# Reading a Nanobody Interface on a DUF3006 Domain

Target, a DUF3006 domain-containing protein from Sulfolobaceae: MYRRLEVRKDGFGFCYQGSWIAITVNDEAVIIAEEVSYEVAVGSQFSKIRLIIKGGKVFVESPLGSSELADPSQIIDNIKKVNEESIKDKNKELYEKIKKHLKY

Starting binder, a nanobody of 117 residues: QVQLQESGGGLVQPGGSLRLSCAASGSTSSINDMGWYRQAPGKQRELVAAINSNGKTKYADSVKGRFTISRDNAKNTVYLQMNSLKPEDTAVYYCTAFSYRLLLLYWGQGTQVTVSS

The two are predicted to dock like this:
Amino acid sequence: MYRRLEVRKDGFGFCYQGSWIAITVNDEAVIIAEEVSYEVAVGSQFSKIRLIIKGGKVFVESPLGSSELADPSQIIDNIKKVNEESIKDKNKELYEKIKKHLKY
Amino acid sequence: QVQLQESGGGLVQPGGSLRLSCAASGSTSSINDMGWYRQAPGKQRELVAAINSNGKTKYADSVKGRFTISRDNAKNTVYLQMNSLKPEDTAVYYCTAFSYRLLLLYWGQGTQVTVSS
């Protein structure tokens, strides 16, 4: 993994195993999605999975359907860790929104 | 704990047809979506088609109108009808199954499809 954590006004992102993982935070949820760096805007993106965190729960979503993840603890704990270690001191508004959605 | 077994690959001339099948076995009650990926030499794997348990489908643009995915839920089997085959369709085709509840994507071992004169 080469790219470092990037904190933005409405989220954060990092490179993992050659893919960019983008976390977007809005008033409804924390949204985790994998992004492809340079794409013609069509094609095989349909199978990509989005993770949606709200109310302390994780929902797994694709264009074909969605369901609540049976064991969300690892995903939630990982986001909590990034929030406390990297977001808190850089963007307090984002930090508090993430805490609200993860319910901690 | 889900095993996927593909069949139906082979050598075919341009313009020809093949039908791929993939049967799932094991802990199949957790499977939501089934589908097909393919990988040509030197390229990344790409989604070809996917289908959920209610019959909703998605296709790669390069195969729309030529390929049809279908599913028999009672047999836990997915099919890919491939018509009007082109040399560009040459690849190893992988069956996939996905569980939203477990966040697990299962892969078959692959079946070779070769489109050549």
């Amino acid at each position: 993994m080469y790219r470092r954590l990037e904190v933005r006004k409405d989220g954060f992102g990092f490179c993992y195993q050659g893919s960019w993982i983008a976390i977007t935070v809005n008033d409804e949820a924390v949204i985790i999605a994998e992004e492809v760096s340079y794409e013609v805007a069509v094609g095989s993106q349909f199978s990509k999975i989005r993770l949606i965190i709200k109310g302390g729960k994780v929902f797994v979503e694709s264009p074909l359907g969605s369901s609540e993840l049976a064991d969300p603890s690892q995903i939630i704990d990982n986001i909590k860790k990034v929030n406390e270690e990297s977001i808190k001191d850089k963007n307090k508004e984002l930090y508090e929104k993430i805490k609200k959605h993860l319910k901690y | 704990q889900v095993q996927l077994q593909e069949s139906g690959g082979g050598l075919v001339q341009p313009g020809g047809s093949l039908r791929l099948s993939c049967a799932a076995s094991g802990s199949t009650s957790s499977i939501n979506d089934m589908g097909w990926y393919r990988q040509a030499p030197g390229k990344q794997r790409e989604l070809v088609a996917a289908i959920n348990s209610n019959g909703k489908t998605k296709y790669a643009d390069s195969v729309k109108g030529r390929f049809t995915i279908s599913r028999d839920n009672a047999k836990n089997t997915v099919y890919l009808q491939m018509n009007s085959l082109k040399p560009e369709d040459t690849a190893v085709y992988y069956c996939t199954a996905f569980s939203y509840r477990l966040l697990l994507l299962y892969w078959g071992q692959g079946t070779q499809v070769t489109v050549s004169s």

## The target site

Residues are numbered sequentially along each chain as shown, so the nanobody numbers follow no antibody scheme. The structures here are modelled, and every change in binding is a computational prediction, not a laboratory observation.

The site on the target combines greasy and polar surface. Phe46 and Lys48 lie in a helix, Ile49 in the loop after it, and Leu51 and Val60 in strands. Pro63 and Leu64 form a loop, followed by the strand residues Gly65 to Glu68 and then by Leu69 and Ala70.

In the starting model, CDR1 places Asp33 against the target's Leu64. In CDR2, the side chains of Asn52 and Lys56 hydrogen-bond to the backbone of Leu64 and Pro63, while Lys58 rests on Phe46. CDR3 supplies Tyr100, which covers Val60 and the Ser62 to Ser67 stretch; Arg101, whose backbone pairs with that of Ala70; and Leu103, which sits on Val60. Framework Leu47 also meets Phe46. This is the first working design.

## CDR2 and the middle of CDR3

Problem: The first variant has alanine in place of Thr57, in CDR2. The edit removes a hydroxyl and leaves a small, nonpolar side chain. What happens to predicted binding?

Solution: The variant ranks higher and becomes the working design. Thr57 only grazes the target's Leu64, and Ala57 has no lasting contact at all, so the contacts do not account for the gain. Perhaps a small nonpolar residue is simply more at ease near greasy Leu64.

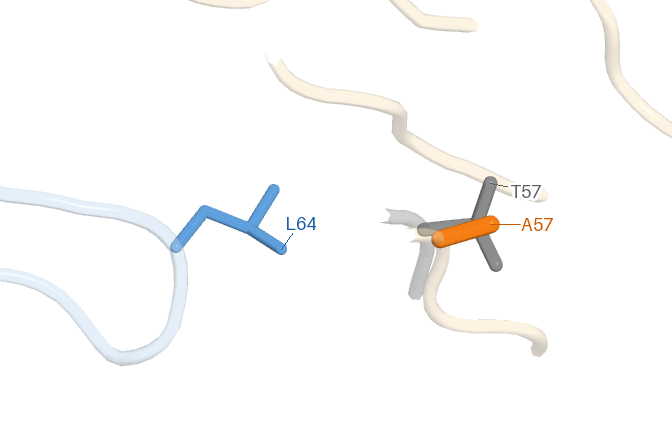
Alanine in place of Thr57, with the old side chain in gray, the new one in orange and the target's Leu64 in blue. Dashes in these pictures mark polar contacts in a single prediction; the text goes by what most predictions agree on, which may be fewer bonds.

Problem: Tyrosine in place of Arg101, in CDR3, exchanges a long positive side chain for an aromatic ring. Does the ring serve as well?

Solution: It is predicted to impair binding, and the working design stays as it was. Arg101 lies against the target's Ala70 and shares a backbone-to-backbone hydrogen bond with it. In the variant the binder adopts a different pose, where Tyr101 meets Gln74 instead and the link to Ala70 is gone. Losing that link probably contributes.

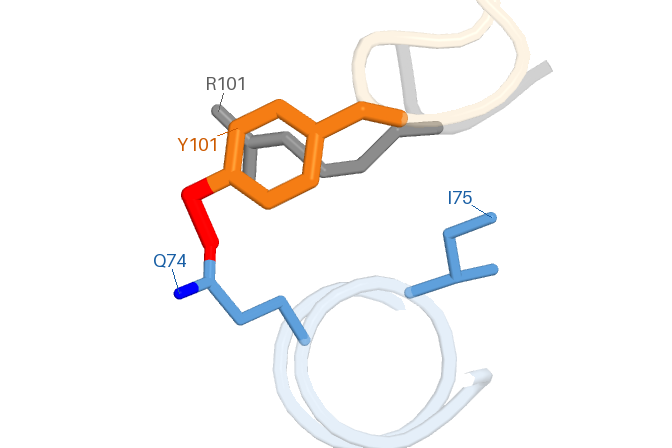
Tyrosine in place of Arg101, with the old binder laid onto the new pose and the target's Gln74 and Ile75 drawn.

Problem: Histidine in place of Phe98, at the start of CDR3, keeps an aromatic ring but makes it smaller and more polar. Is the ring alone enough?

Solution: Computed binding goes down sharply, and the edit is not kept. Phe98 rests on the target's Ile49; with His98 the model finds no placement it can trust, so no new contacts can be read. A likely reason is that a polar ring is a poorer partner for greasy Ile49.

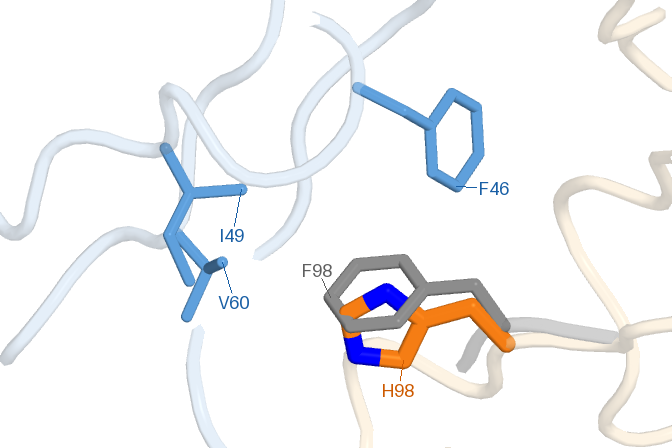
Histidine in place of Phe98, with the variant laid onto the earlier design's pose and the target's Phe46, Ile49 and Val60 drawn.

## CDR1 and the far side of CDR3

Problem: Tyrosine in place of Asp33, in CDR1, replaces a compact negative side chain with a large uncharged one. Can the site take the extra bulk?

Solution: The variant ranks far lower, so the working design is unchanged. Asp33 sits against the target's Leu64, whereas the modelled position of Tyr33 is too uncertain to interpret. Size is a plausible culprit, since tyrosine needs much more room than aspartate.

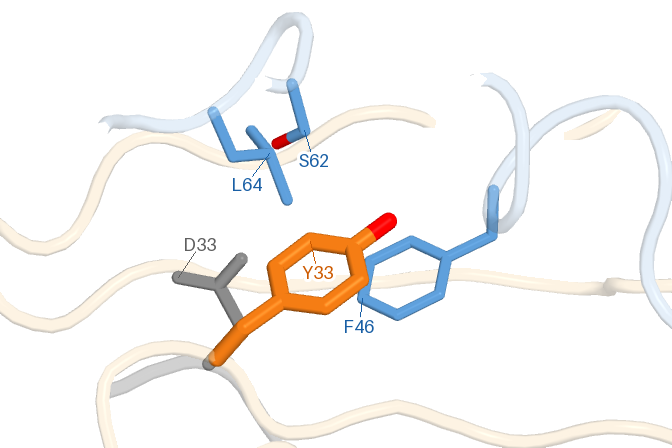
Tyrosine in place of Asp33, with the variant laid onto the earlier design's pose and the target's Phe46, Ser62 and Leu64 drawn.

Problem: Proline in place of Leu103, in CDR3, stays nonpolar but gives up leucine's longer, flexible side chain for a compact ring. Does nonpolar character suffice?

Solution: The edit is expected to reduce affinity severely, and it is dropped. Leu103 covers the target's Val60; for Pro103 the model offers no dependable pose. Proline's different shape probably fills the space beside Val60 less well.

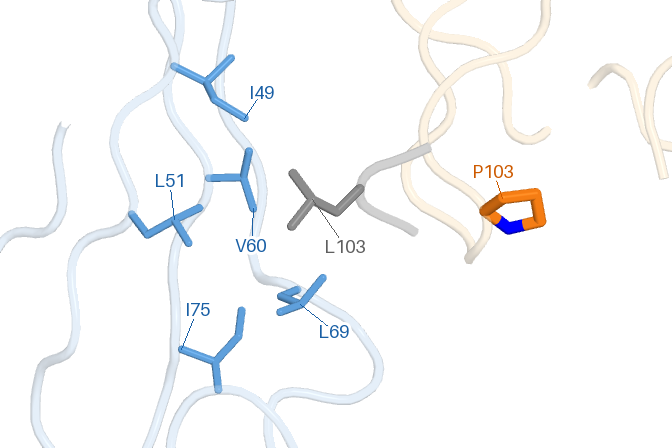
Proline in place of Leu103, with the variant laid onto the earlier design's pose and the target's Ile49, Leu51, Val60, Leu69 and Ile75 drawn.

Problem: Tyrosine in place of Leu105, further along CDR3, adds an aromatic ring and a hydroxyl. Could a larger side chain gain something here?

Solution: Computed binding drops by a wide margin, and the working design stands. Leu105 has no lasting contact with the target, so no lost contact explains the fall, and the variant's own pose is unreliable. Tyrosine's bulk may be hard to accommodate, but that is only an inference.

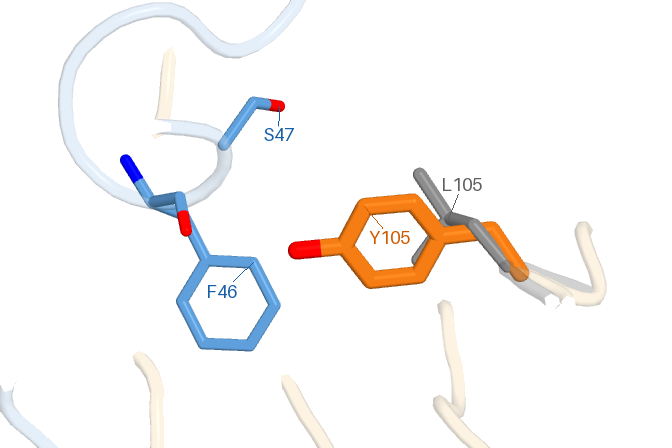
Tyrosine in place of Leu105, with the variant laid onto the earlier design's pose and the target's Phe46 and Ser47 drawn.

## CDR2 beside Pro63 and Leu64

Problem: This variant joins two edits: glutamate in place of Lys56, in CDR2, and phenylalanine in place of Leu102, in CDR3. One reverses a charge; the other enlarges a greasy side chain. What is their combined effect?

Solution: The variant ranks about level with the working design, which is retained. Lys56 hydrogen-bonds to the backbone of the target's Pro63 and touches Leu64, while Leu102 merely brushes Leu69. Neither replacement holds a lasting contact, and the binder settles in a different pose. The new pose may compensate for what is lost, but the two edits cannot be judged separately.

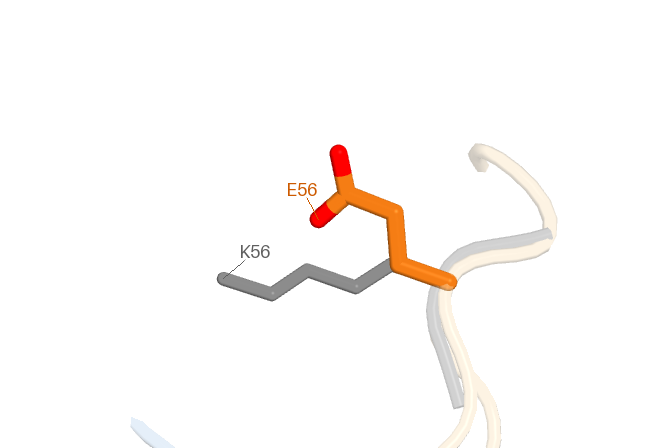
Glutamate in place of Lys56, with the old binder laid onto the new pose and no target residue close enough to be drawn.

Problem: Glutamate in place of Lys58, also in CDR2, turns a positive charge into a negative one. Which sign suits this spot?

Solution: The edit is predicted to improve binding, and the variant becomes the working design. Lys58 lies on the target's Pro63; Glu58 keeps that contact and adds Leu64, while the binder's Phe98 gains Val60. The target's Lys48 is part of this site, so a negative charge may be more welcome than a second positive one.

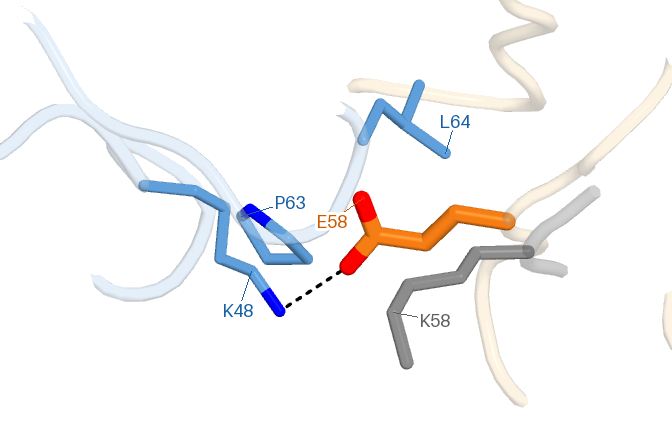
Glutamate in place of Lys58, with the target's Lys48, Pro63 and Leu64 drawn.

Problem: Leucine in place of Ile51, in CDR2, keeps size and greasiness but moves the branch point. Does so mild an edit matter?

Solution: Predicted binding is essentially unchanged, so the working design keeps Ile51. Either side chain just skims the target's Leu64. Elsewhere, the binder's Leu103 loses its contact with the target's Leu51, with no visible cost in the ranking. The similarity of the two side chains fits this result.

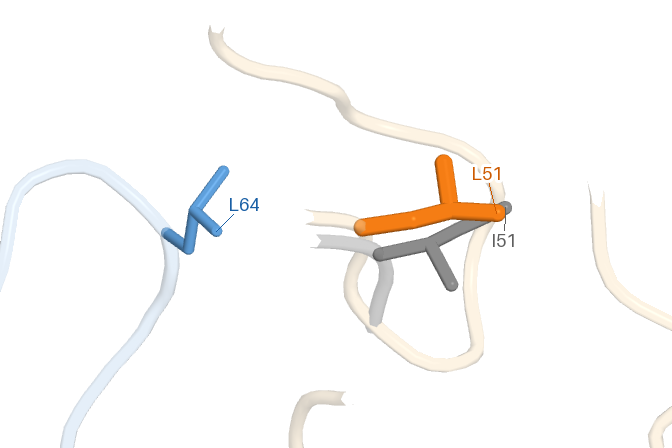
Leucine in place of Ile51, with the target's Leu64 drawn.

## CDR3 against the helix and strands

Problem: Isoleucine in place of Leu103 preserves size and greasiness, changing only the branching. Is this swap as mild as it looks?

Solution: The variant ranks far lower and is set aside. Leu103 covers the target's Leu51 and Val60, but Ile103 comes without a trustworthy pose. As size and polarity barely change, the shape of the side chain is the likeliest reason.

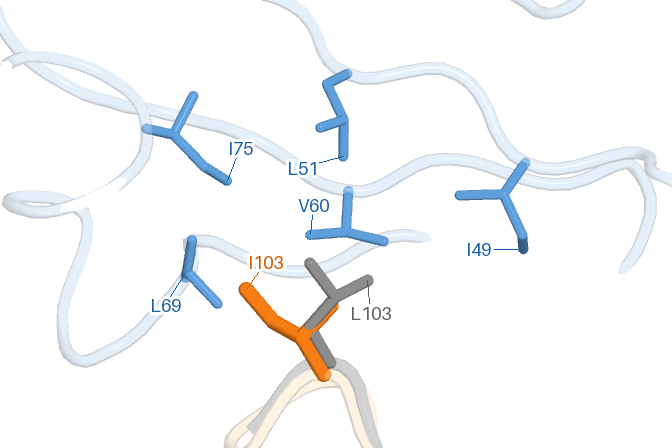
Isoleucine in place of Leu103, with the variant laid onto the earlier design's pose and the target's Ile49, Leu51, Val60, Leu69 and Ile75 drawn.

Problem: Asparagine in place of Leu103 is close to leucine in size, but polar. Can an amide work here?

Solution: It is expected to reduce affinity greatly, leaving the working design as it was. The greasy contacts with the target's Leu51 and Val60 have no confirmed replacement, because the model is unsure where Asn103 goes. A polar group is probably a poor match for two greasy neighbours.

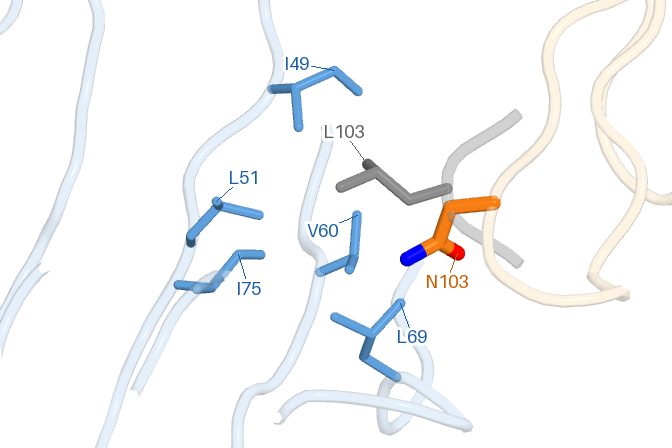
Asparagine in place of Leu103, with the variant laid onto the earlier design's pose and the target's Ile49, Leu51, Val60, Leu69 and Ile75 drawn.

Problem: Two CDR3 edits come together: leucine in place of Phe98 and glutamate in place of Leu105. The first removes a ring, the second introduces a negative charge. How does the pair fare?

Solution: Computed binding goes down, and neither edit is kept. Phe98 rests on the target's Ile49 and Val60, but Leu98 scarcely reaches Ile49. Glu105 gains Phe46, as does the binder's Tyr37, in a slightly shifted pose. The smaller side chain at position 98 may cost more than these contacts return, though the pair does not prove it.

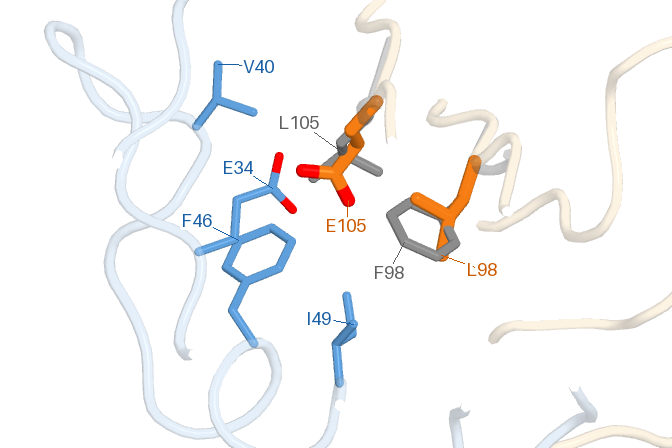
Leucine in place of Phe98 and glutamate in place of Leu105, with the old binder laid onto the new pose and the target's Glu34, Val40, Phe46 and Ile49 drawn.

Problem: Glutamate in place of Leu105 appears again, now with arginine in place of Tyr100 and with Phe98 intact. The pair adds one negative and one positive charge. Is it an advantage?

Solution: The variant ranks higher and becomes the working design. Tyr100 has broad contacts from Val60 to Ser67, with hydrogen bonds to Ser62 and the backbone of Gly65. Arg100 keeps only Val60 and Gly65 and hydrogen-bonds to Ser67. Glu105 reaches Ser44 and Phe46 and hydrogen-bonds to the backbone of Gln45, while the binder's Lys56 loses Leu64. The new polar contacts may outweigh the losses, but the credit belongs to the pair.

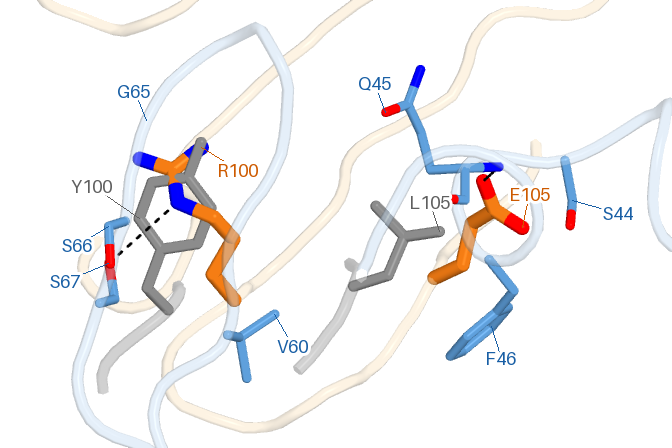
Arginine in place of Tyr100 and glutamate in place of Leu105, with the target's Ser44, Gln45, Phe46, Val60, Gly65, Ser66 and Ser67 drawn.

## CDR3 beside Ala70, and CDR1 again

Problem: Tryptophan in place of Arg101 trades a positive charge for the largest aromatic side chain. Does it hold its place?

Solution: The edit is predicted to impair binding badly, and Arg101 remains. Yet the backbone-to-backbone hydrogen bond with the target's Ala70 survives, so the listed contacts do not explain the fall. Tryptophan's bulk or the missing charge may be to blame.

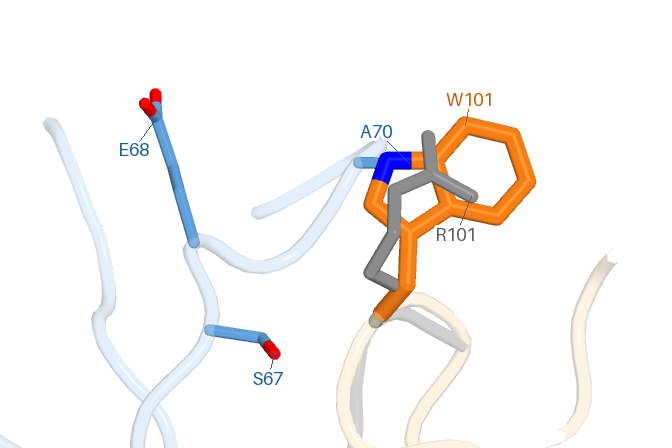
Tryptophan in place of Arg101, with the old binder laid onto the new pose and the target's Ser67, Glu68 and Ala70 drawn.

Problem: This variant returns tyrosine in place of Arg100 and adds arginine in place of Leu102. Does recovering the earlier aromatic ring help?

Solution: Computed binding falls steeply, and the working design keeps Arg100 and Leu102. Tyr100 regains its broad contacts and both hydrogen bonds, Tyr37 gains Gln45, and Lys56 regains Leu64. Arg102 only brushes Leu69, much as Leu102 does with Leu69 and Ala70. More contacts accompany a much poorer rank, so the contacts do not explain it, nor can the blame be divided.

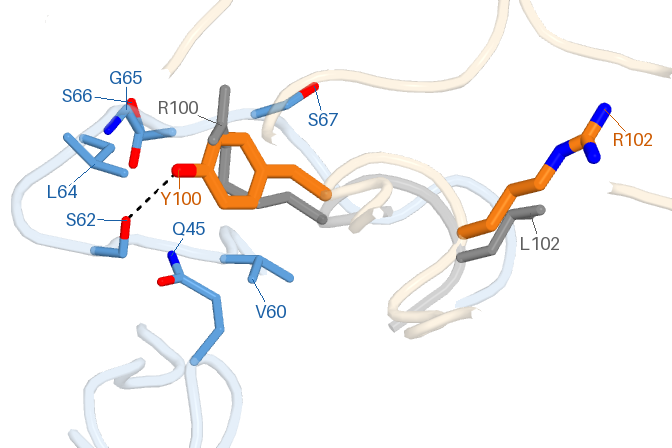
Tyrosine in place of Arg100 and arginine in place of Leu102, with the target's Gln45, Val60, Ser62, Leu64, Gly65, Ser66 and Ser67 drawn.

Problem: Glutamate in place of Asp33 lengthens an acid in CDR1, while isoleucine in place of Phe98 removes a ring in CDR3. Are these close enough substitutes?

Solution: The variant ranks far lower, and both edits are rejected. Asp33 touches the target's Leu64, and Phe98 covers Gln45, Phe46 and Ile49; neither new side chain has a pose worth trusting. The longer acid and the missing ring could each contribute, but the pair cannot separate them.

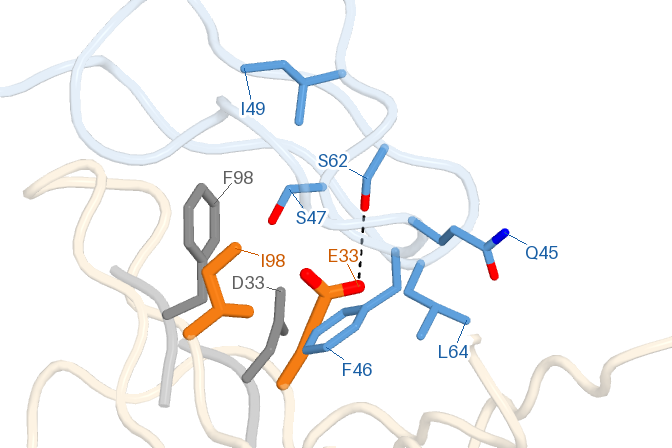
Isoleucine in place of Phe98 and glutamate in place of Asp33, with the target's Gln45, Phe46, Ser47, Ile49, Ser62 and Leu64 drawn.

## The complete interface

The overall best is the working design with Ala57, Glu58, Arg100 and Glu105. It ranks far higher than the starting binder, and its modelled interface carries moderate confidence.

Final binder: QVQLQESGGGLVQPGGSLRLSCAASGSTSSINDMGWYRQAPGKQRELVAAINSNGKAEYADSVKGRFTISRDNAKNTVYLQMNSLKPEDTAVYYCTAFSRRLLLEYWGQGTQVTVSS

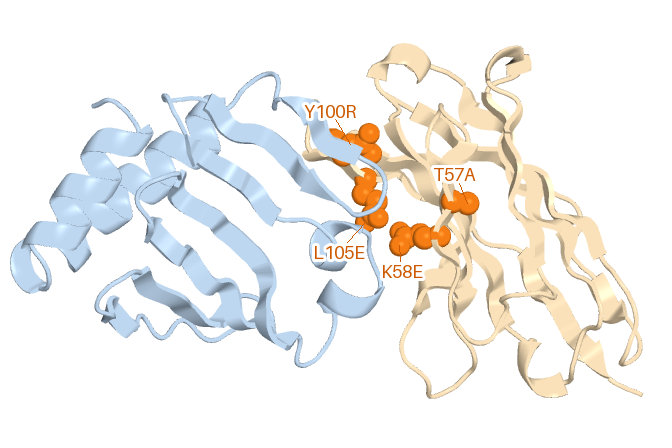
The whole final complex, with the target in pale blue, the binder in pale orange and the side chains that differ from the start as orange spheres.

## What this target wants from a binder

The predictions favor a greasy core in CDR3. Leu103 faces the target's Phe46, Leu51 and Val60, and proline, isoleucine and asparagine each fare far worse there, so both greasiness and shape seem to matter. Phe98 covers Gln45, Phe46 and Ile49. Histidine alone is a severe loss at this position, and leucine and isoleucine appear only in paired variants that also rank lower; a full phenylalanine ring is the safest choice.

Around that core, polar and charged groups find places. Glu58 beside Leu64 is favored over lysine. Arg100 and Glu105 do well together, reaching Ser67 and the backbone of Gln45, but their separate shares are unknown. Glu105 does not rescue the variant with Leu98, and tyrosine at 105 does badly. Arg101 is best left alone: both aromatic replacements rank lower, even when the backbone bond to Ala70 persists.

In CDR1, a compact acid at position 33 is favored beside Leu64. Tyrosine is strongly disfavored, and glutamate is doubtful because it was tried only with another edit. In CDR2, alanine at 57 is preferred, while Ile51 tolerates leucine. Asn52 and Lys56 hydrogen-bond to the backbone of Leu64 and Pro63; Asn52 is untested, and losing Lys56 is neutral only alongside a second edit and a changed pose.

What to avoid, then, is extra bulk at positions 33 and 101, polarity at 98 and 103, and the assumption that more contacts mean a better predicted binder.